Stepwise mutation of a nanobody against a Bastillevirus membrane-bound protein

The target was a membrane-bound protein from Bastillevirus, possibly a single domain of it.

Target sequence: MNGIADLSKLEGYDELHKSVTVATFRDSSDPIRMEVALFEVVDGEAFVELFSKDEKDGDVVSIVLDEGKVDELIEALQKAKKLKEELYYVY

Starting nanobody, numbered sequentially like the target and not by an antibody scheme: QVQLVETGGGLVQPGGSLRLSCTASGFISSISLHTWYRQAPGKQRELVAVIISNLGITNYTDSVRGRFTISRDNTKNMVYLQMNSLKPEDTAVYYCNVSRLDSWGQGTQVTVSS

Co-folded model of the target and the binder:
């Protein structure tokens, strides 16, 4: 598997869905559960999925990102965090 | 909650064709990942086909590659599995799923008589 990740060797691999949940975000009082996952498709290639479910009404969103969009999202989040921090500094 | 309904199964002779349909209803705002699974008697449920609609990517398990085609009609929020050149070993209950949900529909029975 040169150059292609083998998800089946990762801790927590789900053989049925061919996926691994990387992170789960949920506040104890928040009905919304969000996950970042990797799942395996074409030729052992893995993709990043952004998943959310509102546990109260069952609404689901699932968005799959290609590699370029993953990088773009990381940069956007870092920028938003930096700008938010600048707004909080009052002097 | 998401509700999944599979239709289109039936009894068919070897070499025949069937087209399965999947309707996902309930609170679904946006779904990129759709899958078909099947479960033959005495076997574990296995992945058959996947489509990532926003990327235009499809993939299949080796035993059905070249014979089955997964597709999505974005205007009707419908997912299909076109099954051609059917074989007795394709006999199973077929299930669709959206994303990686743990809830399942009733499935649709496909029987290929030898």

All structures and changes in binding described here were computed, and none was confirmed by measurement.

Here is the call for the first step, S99G: predicted binding was flat. In CDR3 of the nanobody, S99 had donated a hydrogen bond to target E49 and rested against target F51. Glycine, lacking a side chain, only grazed these residues, and the neighboring binder R100 lost its salt bridge to E49 while gaining contact with target A37. The serine hydroxyl thus appeared dispensable in this setting. The starting design remained the parent sequence, the best so far and the basis for the next step.

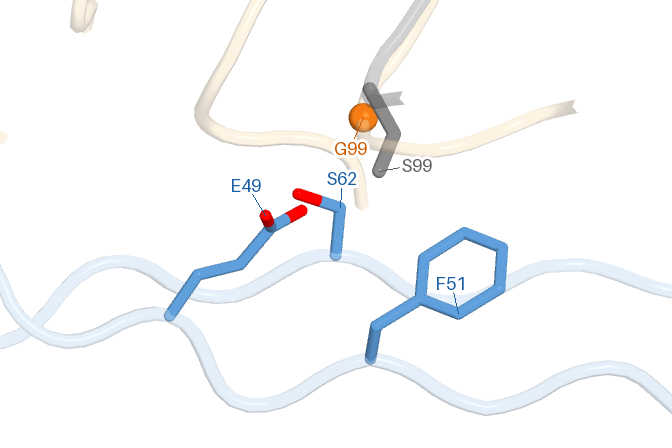
S99G beside target E49, F51 and S62, with the old side chain in gray, the new one in orange and target residues in blue. In every panel, a dashed line is a polar contact in that particular model; the text follows the consensus of the predictions, so the two can differ.

The CDR1 pair S32D/L33Y is worth a look, because it was predicted to improve binding. Residue 32 lay along a target strand, joined to S62 by a backbone hydrogen bond. Aspartate kept that bond and the contact with target V64, added contact with I63, and hydrogen-bonded to the backbone of V64, whereas serine had bonded to that of S62. Tyrosine at 33 lay against target F39, as leucine had. A closer fit along the strand or the pairing of aromatic rings could have helped, but the step did not separate the two mutations. Both entered the parent sequence.

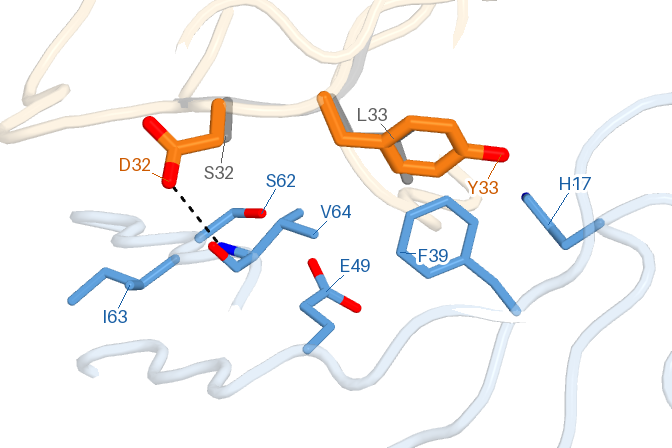
S32D/L33Y with target F39, S62, I63 and V64.

Following N97F, predicted binding to the target was reduced. N97, in CDR3, had only brushed target H17, and phenylalanine made fuller contact with it. Nearby, however, binder R100 lost its packing against target H17 and S19, and binder S99 lost target F51. Although other contacts formed, including a salt bridge from binder D102 to target R33, the ring may have unsettled the loop. The mutation was discarded.

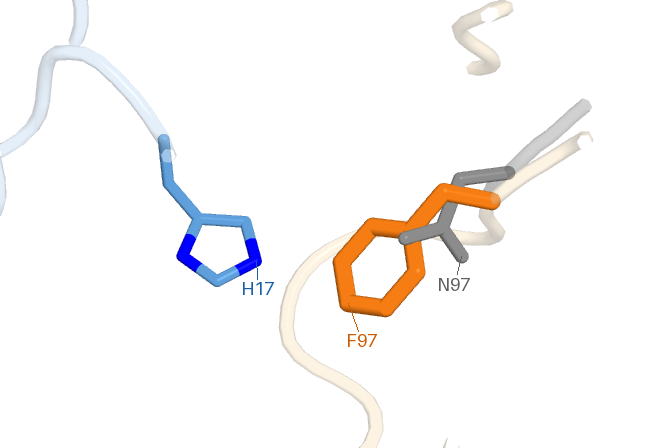
N97F next to target H17.

Here is the call for R100M: predicted binding was down. This CDR3 arginine had formed salt bridges with target E35 and E49 and a hydrogen bond with T21. Methionine preserved the backbone bond to target H17 and the packing against H17, S19 and A37, but its uncharged side chain replaced none of the polar interactions. This acidic part of the target seemed to need the charged tip as well as the long stem, and R100 was retained.

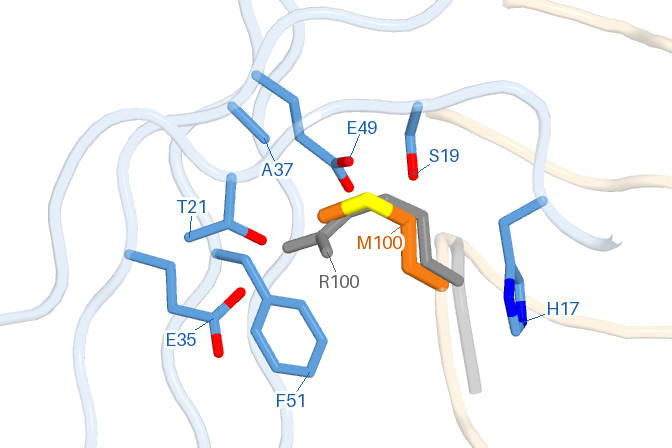
R100M among target H17, S19, T21, E35, A37 and E49.

I28Y merits a look, because it did not move predicted binding. In the parent sequence, this CDR1 isoleucine made only glancing contact with target D59, and tyrosine did little more, skimming D59 and V60. A side chain so loosely engaged probably had little to gain or lose. The parent sequence was unchanged.

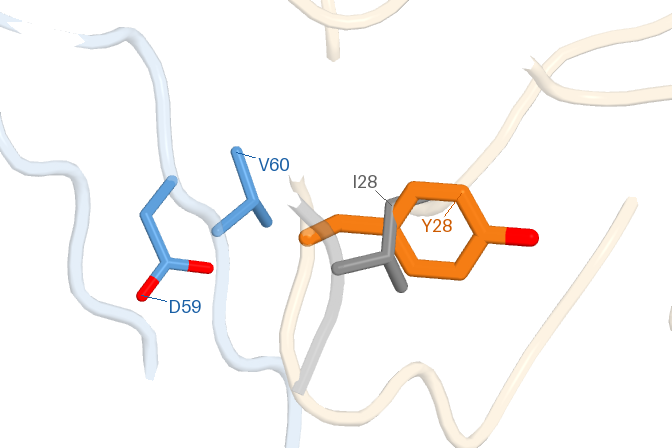
I28Y near target D59 and V60.

Following I31F/S99T, computed binding was reduced. In CDR1, I31 had lain across target V60, V61 and S62, whereas phenylalanine kept only a faint contact with S62. In CDR3, threonine preserved the hydrogen bond to target E49 but leaned on S62 in place of F51. Each mutation added bulk and gave up a hydrophobic contact, so either could have been responsible. Neither was kept.

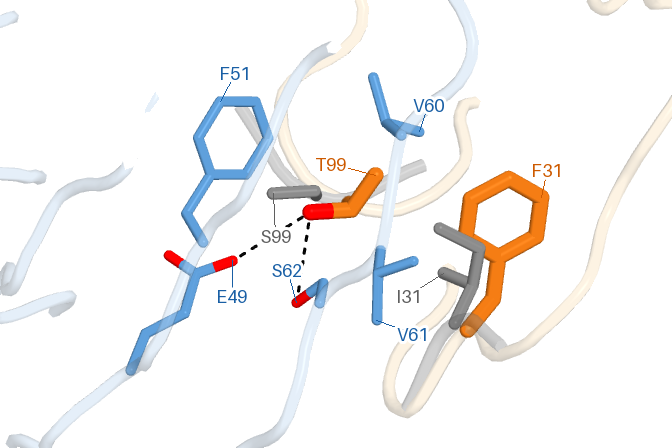
I31F/S99T with target E49, F51, V60, V61 and S62.

Here is the call for S29E/Y33L: predicted binding was flat. Both sites lay in CDR1. S29 had hydrogen-bonded to target D59 and touched V61, but glutamate found no stable partner, as might be expected of an acid placed near an aspartate. Leucine, the original residue at 33, still met target F39. The result hinted that neither the serine contacts nor the tyrosine ring was essential at this stage, although opposing effects could not be excluded. The parent sequence kept S29 and Y33.

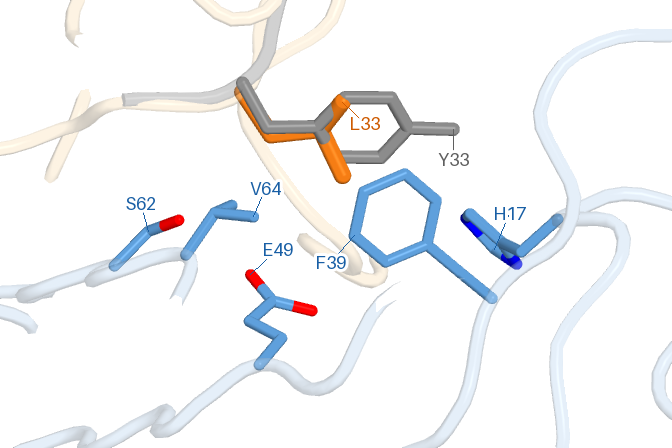
Y33L with target F39, E49, S62 and V64.

V50G is worth a look, because it improved binding in the prediction. V50, in CDR2, had pressed against target V41, and glycine was only marginally in contact with V41 and V42. Its neighbors, however, gained: binder Y33 and I52 now reached target V41, and binder N59 hydrogen-bonded to the V41 backbone. Removing the valine side chain apparently let this end of the target strand settle closer to the nanobody. G50 joined the parent sequence.

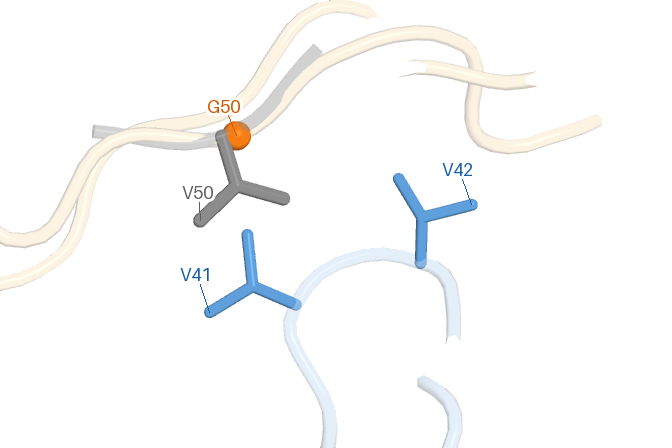
V50G facing target V41 and V42.

Following I28Y/I31M, predicted binding was reduced. Tyrosine at 28 again stayed at the fringe, this time near target V60, and methionine touched the same target residues as I31 had, V60, V61 and S62. The losses lay elsewhere: binder D32 left target I63, and binder N54 and N59 lost hydrogen bonds to the backbone of target V64 and D43, respectively. Since I28Y alone had been neutral in an earlier parent sequence, methionine was the likelier cause, though its own contacts did not show why. Both mutations were dropped.

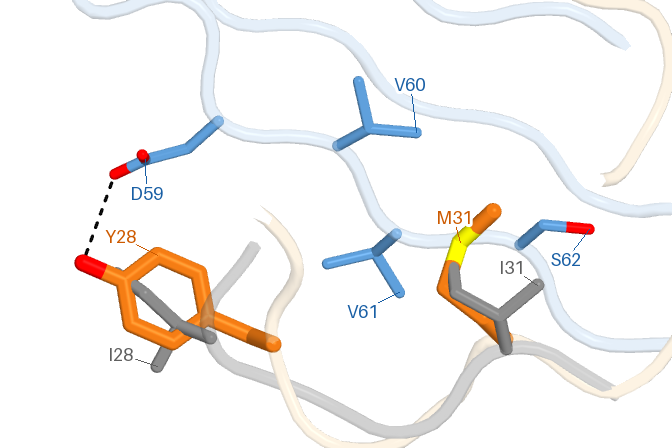
I28Y/I31M along target D59, V60, V61 and S62.

Here is the call for D32E/G50M: predicted binding was sharply down. Glutamate, one methylene longer than aspartate, lost the hydrogen bonds to target S62 and V64 and the packing against I63 and V64. Methionine at 50 touched target V41, but the contacts that binder Y33, I52 and N59 had gained with V41 disappeared. The step thus both loosened CDR1 from its strand and refilled the space opened by glycine, and the cost could not be divided between them. D32 and G50 stayed.

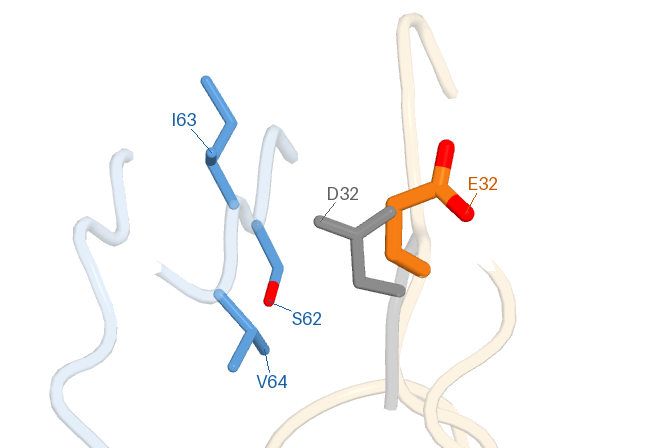
D32E beside target S62, I63 and V64.

L101N deserves a look, because it was predicted to improve binding greatly. This CDR3 leucine had made a backbone hydrogen bond to target H17 and lain against F51 and V60. Asparagine gave up F51, kept the other contacts and added a hydrogen bond to target K53. Elsewhere, binder Y33 gained a backbone bond to target S62 and binder V98 reached V60, while binder R100 lost contacts with H17 and S19. A compact amide, able to accept a hydrogen bond from lysine, seemed to suit this partly polar site better than a hydrocarbon. N101 was carried into the parent sequence.

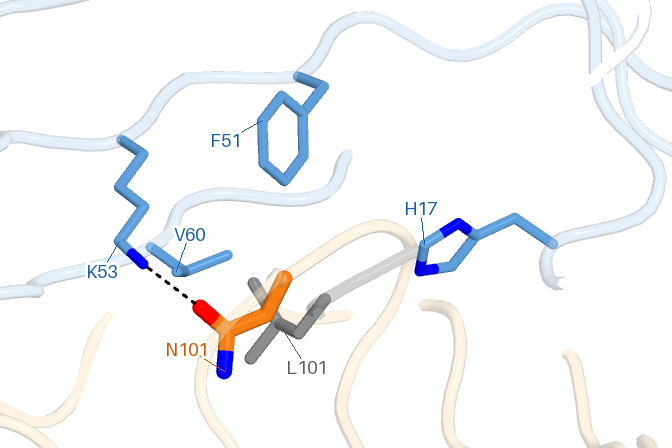
L101N with target H17, F51, K53 and V60.

Following N101W, predicted binding was greatly reduced. Tryptophan retained the backbone bond to target H17 and the contact with V60, but merely lay against K53 where asparagine had hydrogen-bonded to it. The bond from binder Y33 to target S62 also vanished. A larger surface apparently could not substitute for a well-placed polar group, and the mutation was rejected.

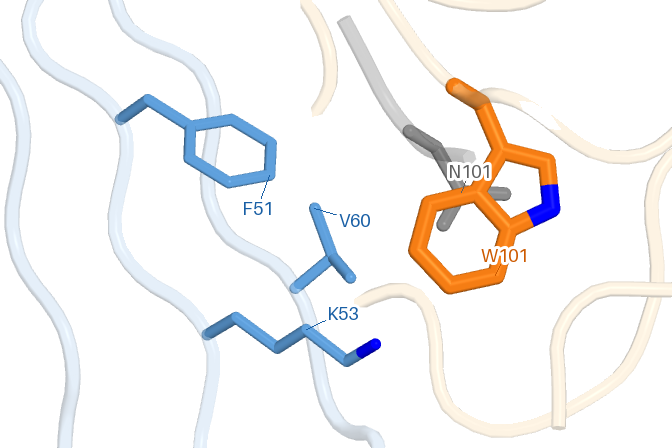
N101W with target F51, K53 and V60.

Here is the call for S29Q/N101T: computed binding was down. Glutamine at 29 kept the contacts with target D59 and V61 and added backbone hydrogen bonds to D59 and V60. Threonine at 101 still bonded to target H17 through its backbone and touched F51, but lost K53 and V60. Loss of the lysine bond would fit the other results at 101, although the effect of glutamine was not isolated. The parent sequence was left as it was.

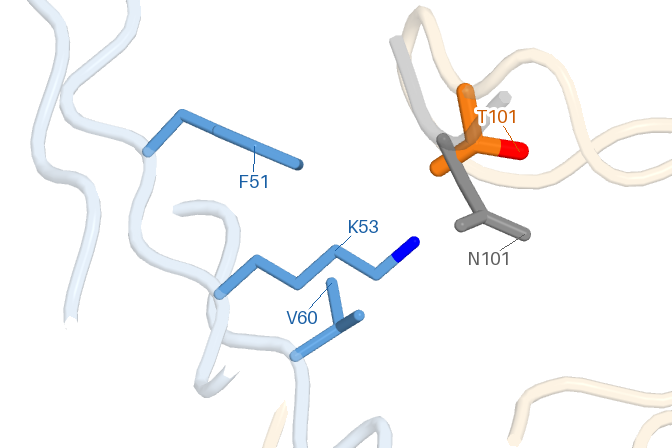
N101T with target F51, K53 and V60.

I31R is worth a look, because it severely impaired predicted binding. In this parent sequence, I31 only lightly touched target V60 and S62. Arginine made no lasting contact, and the nearby binder S29 lost its hydrogen bond to target D59. Such light contacts hardly explained so large a loss. Together with the phenylalanine and methionine steps, the result suggested that a compact, branched hydrophobic residue might help to shape CDR1. I31 was retained.

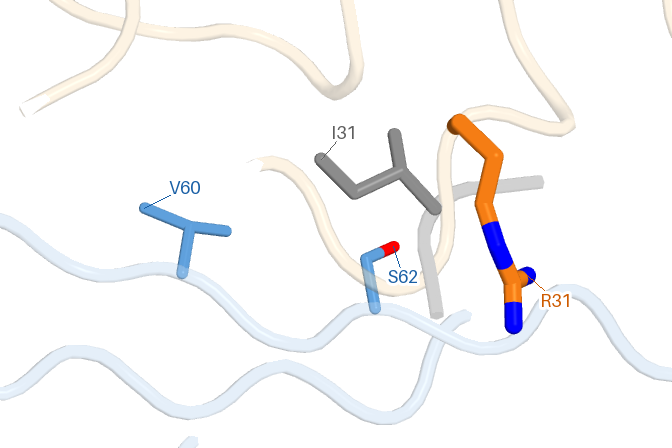
I31R near target V60 and S62.

Following Y33S, predicted binding fell steeply. Tyrosine had spanned target F39 and V41 and made a backbone hydrogen bond to S62, and serine kept only the contact with F39. Because leucine had been tolerated here earlier, alongside S29E, the likely requirement was enough bulk to cover this hydrophobic patch, and not necessarily a ring. Y33 remained in place.

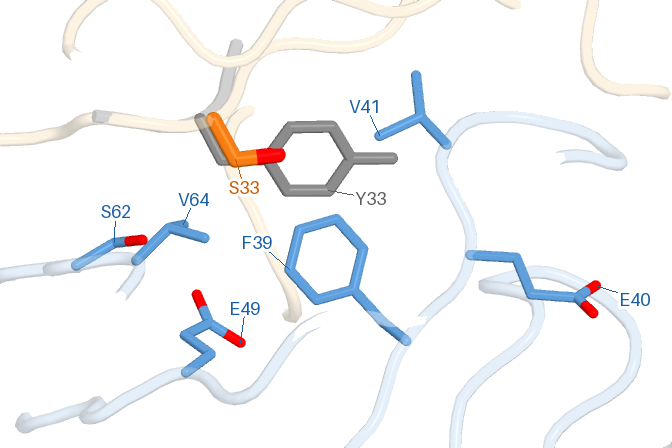
Y33S with target F39, V41 and S62.

Here is the call for S99Q: predicted binding was far down. Glutamine lost the hydrogen bond to target E49 and the packing against F51, making only weak contacts with H17, S19, F39, E49 and S62. Glycine had earlier forfeited the same interactions without penalty, so the more probable difficulty was fitting a longer side chain into the site. The mutation was not kept.

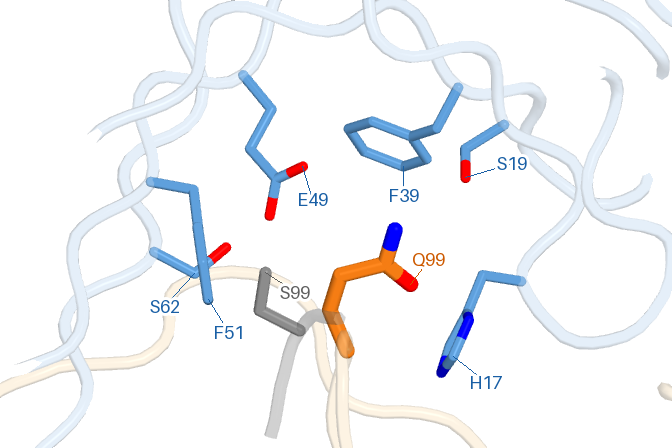
S99Q among target H17, S19, F39, E49, F51 and S62.

S99D merits a look, because it was expected to impair binding strongly. Aspartate likewise lost target E49 and F51, and rested against S62 instead. It was larger than serine and brought a negative charge close to E49, so crowding and repulsion may both have contributed. The parent sequence kept S99.

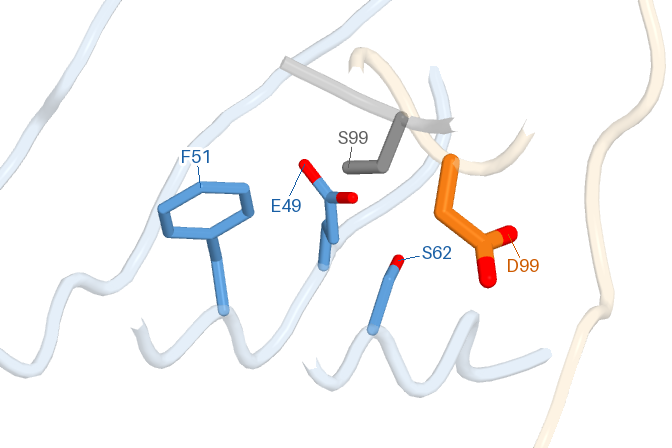
S99D with target E49, F51 and S62.

Following R100Y, modelled binding was greatly reduced. In this parent sequence, arginine formed a salt bridge with target E35, hydrogen-bonded to T21 and lay against A37 and F51. Tyrosine spread over target H17, S19, A37, F39, E49 and F51 and hydrogen-bonded to E49, but lost E35 and T21. Broader contact did not appear to compensate for the missing charge, and the mutation was discarded.

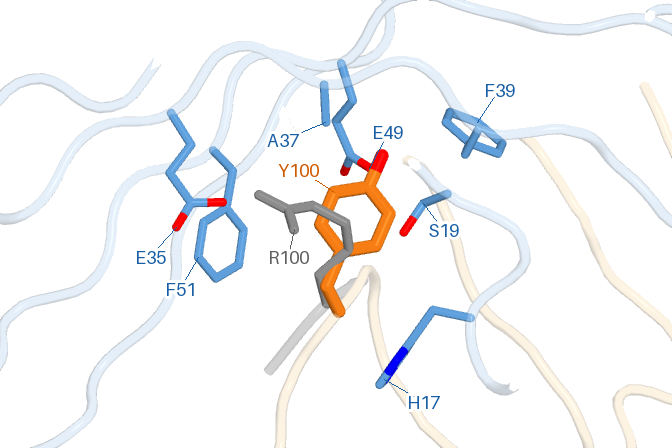
R100Y among target H17, S19, E35, A37, F39, E49 and F51.

Here is the call for R100L: predicted binding was steeply down. Leucine nestled against target H17, F39 and F51 but could offer nothing polar to E35 or T21. Methionine, tyrosine and leucine had all lost these partners and all fared worse, which pointed to the guanidinium group as the important feature. R100 was retained.

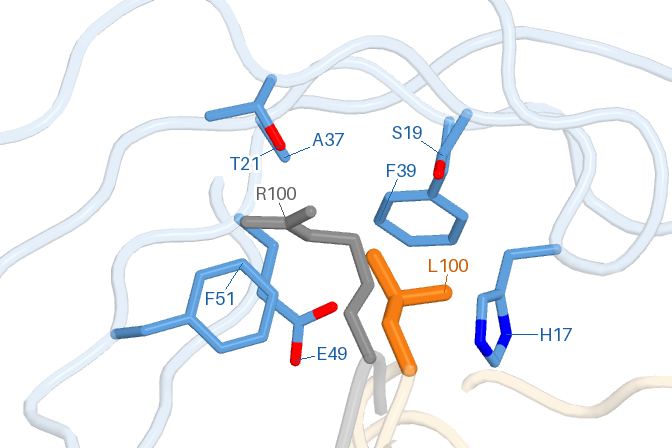
R100L with target H17, T21, A37, F39 and F51.

The best design overall was the parent sequence carrying S32D/L33Y/V50G/L101N. It was predicted to bind far better than the starting nanobody, and its interface was modelled with confidence.

Final sequence: QVQLVETGGGLVQPGGSLRLSCTASGFISSIDYHTWYRQAPGKQRELVAGIISNLGITNYTDSVRGRFTISRDNTKNMVYLQMNSLKPEDTAVYYCNVSRNDSWGQGTQVTVSS

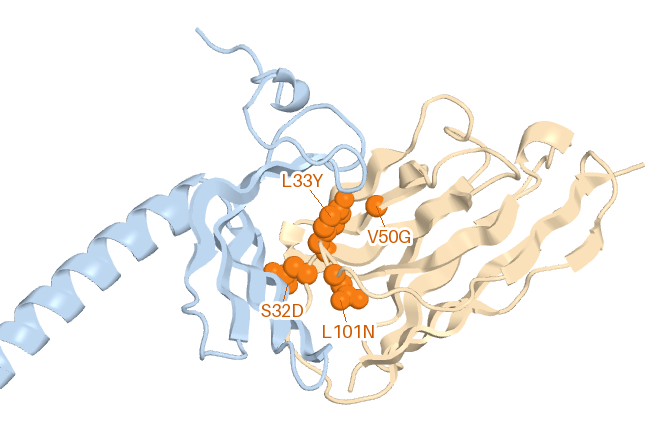
The final complex, with the target in pale blue, the nanobody in pale orange and the side chains that differ from the start as orange spheres.

Along the target strand from V60 to V64, the predictions favored a CDR1 held by backbone hydrogen bonds, with isoleucine at binder position 31 and aspartate at 32, although the aspartate was never tested alone. Over target F39 and V41 they favored a large hydrophobic residue at binder position 33, together with glycine at 50, which appeared to let binder Y33, I52 and N59 close in. Binder I52, L55 and I57 also covered target F47, and framework Y37 and R45 met target L16, but these positions were not varied.

In CDR3, the predictions favored a small, uncharged residue at 99 beside target E49, arginine at 100 to reach target E35 and T21, and asparagine at 101 to bond with target K53, which binder D102 and S103 also engaged. They disfavored larger or acidic residues at 99, uncharged replacements at 100, bulky hydrophobic residues at 97 and 101, arginine at 31 and serine at 33. Refilling position 50 and lengthening 32 were unfavorable in combination, while 28 tolerated tyrosine. On the whole, this target's predicted preference was for side chains that fitted closely and met specific polar partners, and added bulk was no substitute.